# Mutating a minibinder against a MIP18 family-like protein

The target was a MIP18 family-like domain-containing protein from Alphaproteobacteria: MSESTPDKEMPVIDTSPEISKDISGNLADDASVSDAPAESAEQPAASEMSPEMHALTDEIVGALKSVYDPEIPVDIYELGLIYRVEVTDDRDVNIDMTLTAPGCPVAEQMPVWVQDAVSALDGIGDVKVNMVFEPPWEPSRMTDEARVALNMF

The starting design was an 86-residue minibinder: GPPSYYLSDYEIEEIYRKAKELLEEKGGIASKVELEIEQEKGRLIFKFRFRSKKPTYYVIFFAYIANFDEKTLEKIIDRIVELYNQ

Modelled complex:
């Protein structure tokens, strides 16, 4: 019950804008999708996923954060080089990622580093890394922390 | 100053509803796919899990709020429908 952050009650000052409260009228339609009305304790936008899936996600992200671009001293997750991660029930992992530039000299090496980092996690099956170049990477994909770290140049 | 790369709870709920609507329109699978949307440091993280199909897939997409639009959401949903029908 305690939404100590006032995200619901509202007319908080201008948290943000736009879109009035109309979405509450649409929640009813969406609720029918929850598929298990008796389990209706599931949704807000948070937590249909099991704790095991959250933990696995966190481990994969942690592994990705161990891999660094050799020219930019920021890990590839904070650089925004990871576009998609796909995990099967057998814990096989398929990753789409890119590079900061198409002619990067480590284009062949970085996917191997990513594969090795994720494969080292306990219980991971096969790991495949696909290099993709659409959409092209651009600096807006970096986190704010990464951009601050690079301003020293 | 940090850029305004974050969405309100309303905006995330609208994206969630649109995603579920697209799952139903494109694949008839809105009730078969669990979805959670998280926001982190200017990014949206879409986490999908297939509820009743085996093997069960868990698929994460990263999207950047600065570039997020309806076409990006449609591409994500197209991929999820494709995976569900494998």
């Amino acid at each position: 019950m305690s939404e100590s952050t006032p995200d619901k009650e509202m007319p908080v000052i201008d948290t943000s804008p736009e879109i009035s409260k109309d979405i509450s009228g649409n929640l009813a339609d969406d609720a029918s999708v929850s598929d298990a009305p008796a389990e209706s304790a599931e949704q807000p936008a948070a937590s249909e996923m099991s704790p095991e899936m959250h933990a696995l996600t966190d481990e994969i992200v942690g592994a990705l954060k161990s891999v660094y671009d050799p020219e930019i001293p920021v890990d590839i997750y904070e650089l925004g080089l990871i576009y998609r991660v796909e995990v099967t029930d057998d814990r096989d992992v398929n990753i789409d990622m890119t590079l900061t530039a198409p002619g990067c000299p480590v284009a062949e090496q970085m996917p191997v580093w990513v594969q090795d980092a994720v494969s080292a996690l306990d219980g991971i099956g096969d790991v495949k890394v696909n290099m993709v170049f659409e959409p092209p990477w651009e600096p807006s994909r970096m986190t704010d922390e990464a951009r601050v770290a690079l301003n020293m140049f | 100053g940090p850029p305004s790369y974050y969405l309100s709870d309303y905006e995330i709920e609208e994206i969630y509803r649109k995603a579920k609507e697209l799952l139903e329109e494109k694949g008839g699978i809105a009730s078969k796919v669990e979805l959670e949307i998280e926001q982190e440091k200017g990014r949206l993280i879409f986490k999908f899990r297939f509820r009743s199909k085996k093997p069960t897939y868990y698929v994460i997409f990263f999207a950047y709020i600065a570039n997020f639009d309806e076409k990006t959401l449609e591409k994500i949903i197209d991929r999820i429908v494709e995976l569900y029908n494998q």

The site centred on the target strand from Y83 to T88, the helix from E52 to T57, and patches around M49, Y77 and R141. The binder's third strand, T56 to Y64, paired with that target strand through backbone hydrogen bonds, with its other strands alongside. All structures and outcomes here were predicted, and none was tested experimentally.

## 1. E36R+F62K

Compared with the starting design, E36R+F62K was predicted to bind far more weakly. Binder E36 had touched target M49 and hydrogen-bonded to H54, while binder F62 had packed against target Y77, I82, Y83 and V85. No reliable pose remained. Burying a charge among those largely hydrophobic residues was probably costly, though either mutation could have contributed.

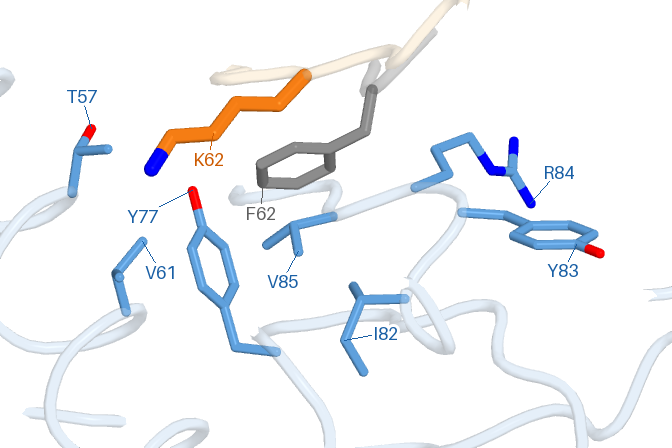
F62K overlaid on the earlier pose near target Y77, I82, Y83 and V85, with the old side chain gray, the new one orange and target residues blue. Dashes in these pictures mark polar contacts in a single prediction; the discussion ignores those that don't recur across predictions.

## 2. E36R+K41N

The E36R+K41N form gripped the target less tightly in the model, and its placement became uncertain. Binder K41 had formed salt bridges with target E78 and E145, which neutral asparagine cannot make. That loss, disruption of binder E36's bond to target H54, or both may have been responsible.

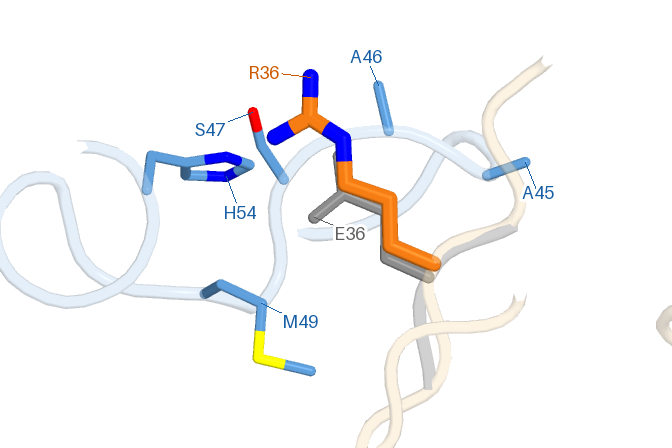
E36R overlaid on the earlier pose near target M49 and H54.

## 3. P3N+R43Q

Predicted affinity after P3N+R43Q was essentially unchanged. Binder P3 had only grazed target D144, and asparagine found no lasting partner. Binder R43 had packed on target Y77 and hydrogen-bonded to the Y77 and E78 backbone; glutamine lay against target T143 instead. The pose shifted, and new contacts with target R84 and E86 may have offset losses elsewhere.

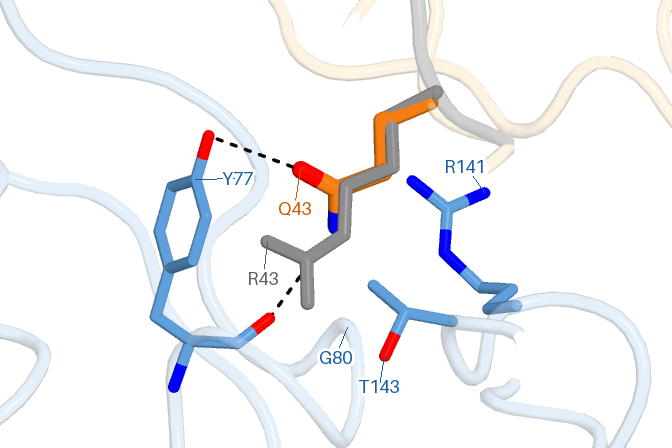
R43Q near target Y77 and T143, with the old binder overlaid on the new pose.

## 4. V59I+F62Q

V59I+F62Q was a large predicted impairment, leaving no dependable pose. Binder V59 had rested on target E86, and isoleucine added just one carbon. Replacing the ring of binder F62 with a polar amide seemed the likelier cause, as glutamine offers little hydrophobic surface.

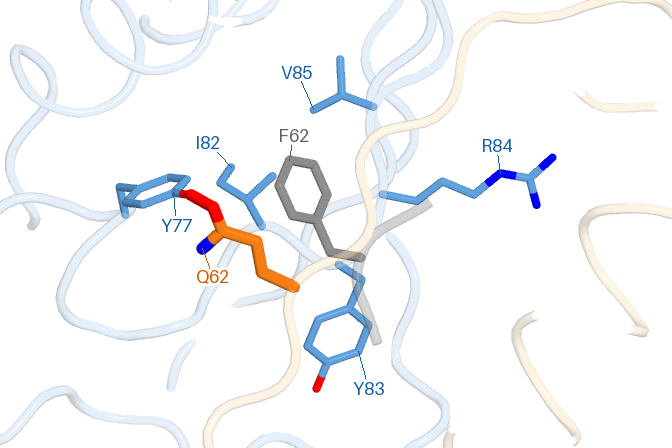
F62Q beside target Y77, I82, Y83 and V85.

## 5. R43Q+F62E

Against the running best, R43Q+F62E was computed to bind far more weakly, and the complex could not be placed confidently. Since R43Q had been tolerated in design 3, suspicion fell on F62E, which would force a carboxylate against the target's hydrophobic patch.

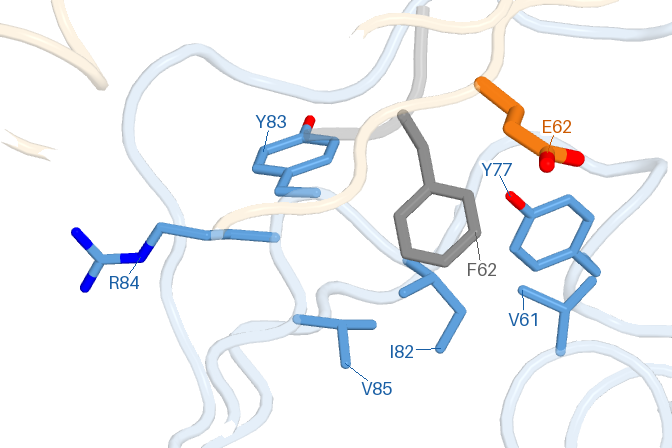
F62E beside target Y77, I82, Y83 and V85.

## 6. D9E+F62L

The D9E+F62L form had a weaker predicted grip and no well-defined pose. Binder D9 had made no persistent target contact, again pointing to position 62. Leucine is hydrophobic but lacks a flat ring, so shape probably mattered too.

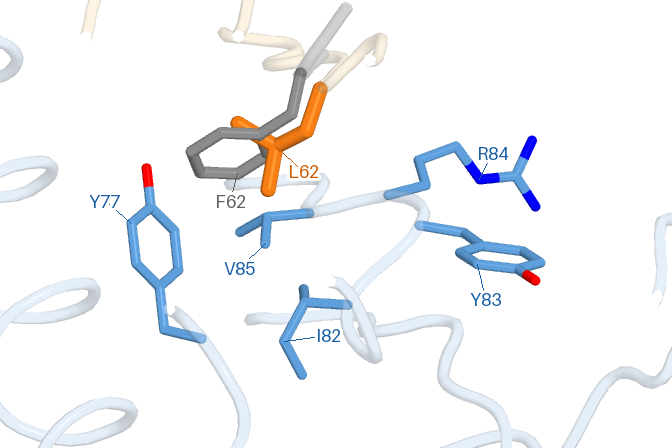
F62L beside target Y77, I82, Y83 and V85.

## 7. F62L+Y64Q

Modelled affinity after F62L+Y64Q was reduced. Binder Y64 had packed on target G80 and R141 and hydrogen-bonded to the G80 backbone. With both aromatic rings gone, the pose was unreliable, but design 6 had fared similarly, so this said little about position 64.

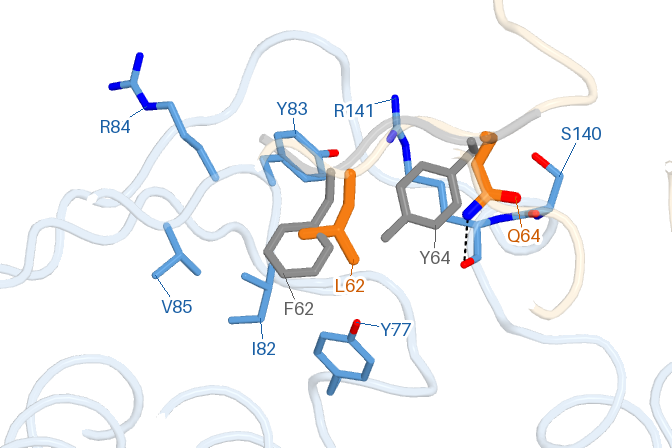
F62L+Y64Q near target Y77, I82, S140 and R141.

## 8. E34S+F48R

E34S+F48R came out as a severe predicted impairment, with no trustworthy pose. Binder E34 had packed on target E48 and M49, whereas binder F48 had only brushed M49. That phenylalanine may have supported the binder's own core, where arginine would fit poorly, although the shorter serine could also have mattered.

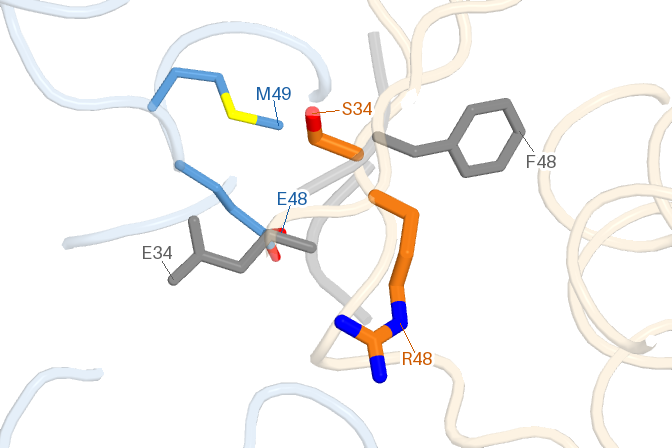
E34S+F48R overlaid on the earlier pose near target E48 and M49.

## 9. E34K+I77V

The E34K+I77V variant was predicted to bind more tightly, and became the running best. Binder residue 34 left target E48 and M49 for glancing contacts with Q43 and S47; binder residue 77 had no stable target contact in either form. As the pose shifted, binder P55 met target T88 and binder T56 gained a hydrogen bond to target D89, while the bond to target H54 disappeared. Lysine plausibly suited this acidic target loop better than glutamate, though the mutations were not separated.

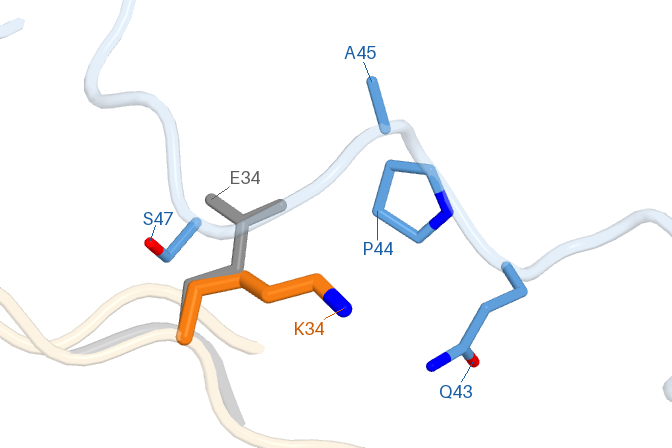
E34K near target Q43 and S47, with the old binder overlaid on the new pose.

## 10. K34V+R49Y

The K34V+R49Y form held the target less tightly in the prediction. Valine packed on target E48 and M49, and tyrosine kept arginine's contact with M49, but binder P55 slipped off target T88. The local contacts did not explain the decline.

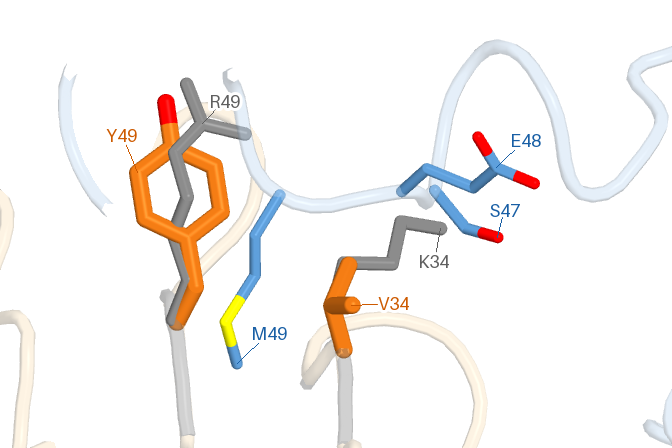
K34V+R49Y near target E48 and M49, with the old binder overlaid on the new pose.

## 11. R49E+N67T

Predicted affinity after R49E+N67T was greatly improved, and both mutations joined the running best. Glutamate kept arginine's packing on target M49 and added hydrogen bonds to the backbone and side chain of target S50, both natural donors for a carboxylate. Binder residue 67 had skimmed target E138, S140 and R141, and now skimmed only E138.

The binder also settled against the target helix, its K47 reaching M53 and its Y58 reaching E52 and L56. These contacts suggested R49E as the main contributor without isolating it.

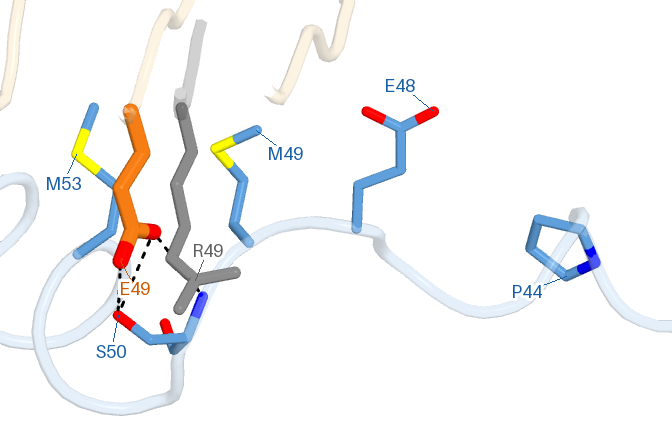
R49E beside target M49, S50 and M53.

## 12. E11D+F61Y

E11D+F61Y was a large computed setback, and the pose became indeterminate. Binder E11 had no regular target partner, while binder F61 had packed on target R84. The added hydroxyl might have been hard to accommodate, but the contacts offered no clear explanation.

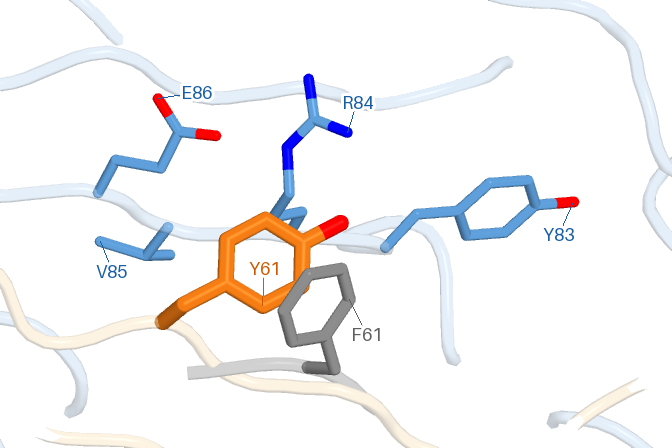
F61Y overlaid on the earlier pose near target Y83 to E86.

## 13. R43F+E49R

Relative to the running best, R43F+E49R was expected to bind far more weakly, with no convincing pose. Phenylalanine could not replace binder R43's hydrogen bond to the target Y77 backbone, and E49R removed the carboxylate that had engaged target S50. Earlier designs had docked with arginine at 49, so R43F probably shared the blame.

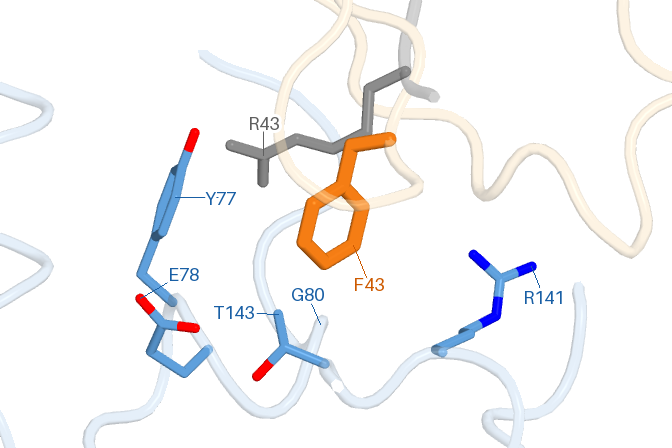
R43F near target Y77, E78 and T143.

## 14. E40G

The E40G form gripped the target much less tightly in the model. Binder E40 had hydrogen-bonded to target Y77, and glycine made no sustained contact. Although binder F62 gained packing on target V61 and V85, contacts with target T88, D89 and E145 were lost. The missing hydrogen bond and glycine's tendency to loosen a strand may both have mattered.

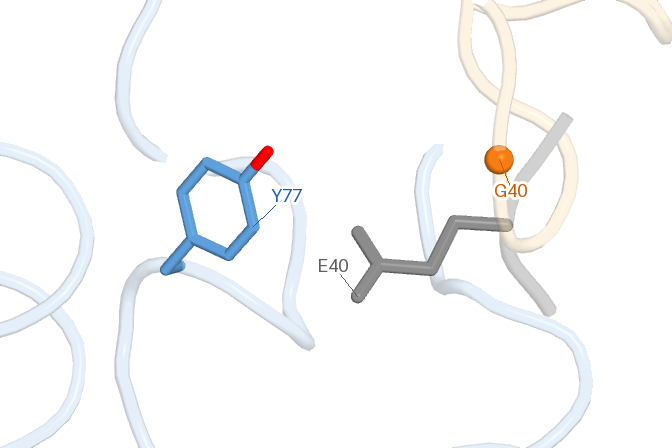
E40G beside target Y77.

## 15. K34D

Computed affinity after K34D was sharply reduced. In the running best, binder K34 lay on target M49; aspartate instead sat against target E48. Binder Y58 lost target E52 and L56, and binder P55 lost target T88. Repulsion between carboxylates was a plausible cause, consistent with design 9.

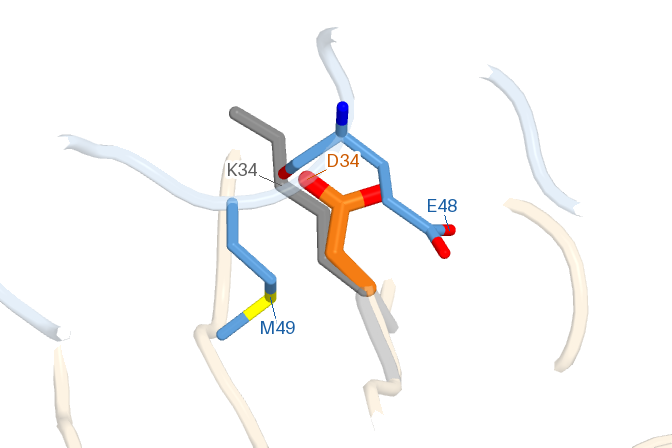
K34D near target E48 and M49, with the old binder overlaid on the new pose.

## 16. Y64P

Y64P was a predicted improvement and was kept. By then, binder Y64 only packed on target R141; proline touched both S140 and R141. Binder T67 gained a hydrogen bond to target E138, while binder K41 lost its salt bridge to target E145. The compact, rigid ring may have let this end of the strand sit closer.

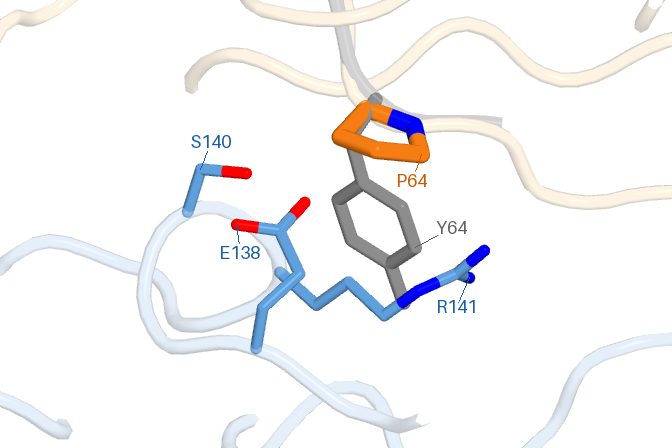
Y64P near target E138, S140 and R141, with the old binder overlaid on the new pose.

## The final design and what the target wants

Design 16 was the best overall, with a confidently modelled interface and far better predicted binding than the start. It carried E34K+R49E+Y64P+N67T+I77V: GPPSYYLSDYEIEEIYRKAKELLEEKGGIASKVKLEIEQEKGRLIFKFEFRSKKPTYYVIFFAPIATFDEKTLEKIVDRIVELYNQ

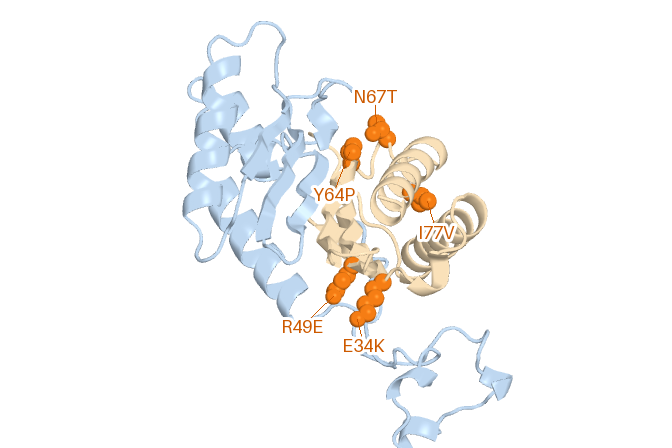
The final complex, with the target pale blue, the binder pale orange and side chains that differ from the start as orange spheres.

The predictions favored a binder strand paired with target Y83 to D89, with binder Y58 and I60 against the target helix and F62 on target Y77 and I82. Every design that replaced F62, whether with a charged, polar or aliphatic residue, fared worse, though each carried a second mutation. Binder F48 and F61 also seemed safest left alone.

Around that strand, they favored binder glutamates at 40 and 49 to hydrogen-bond with target Y77 and S50, lysine at 34 beside the acidic loop, and proline at 64 against target S140 and R141. Binder position 43 appeared to accept arginine or glutamine, both hydrogen-bond donors. The clearest things to avoid were glycine at binder position 40 and an acidic side chain at 34, next to target E48.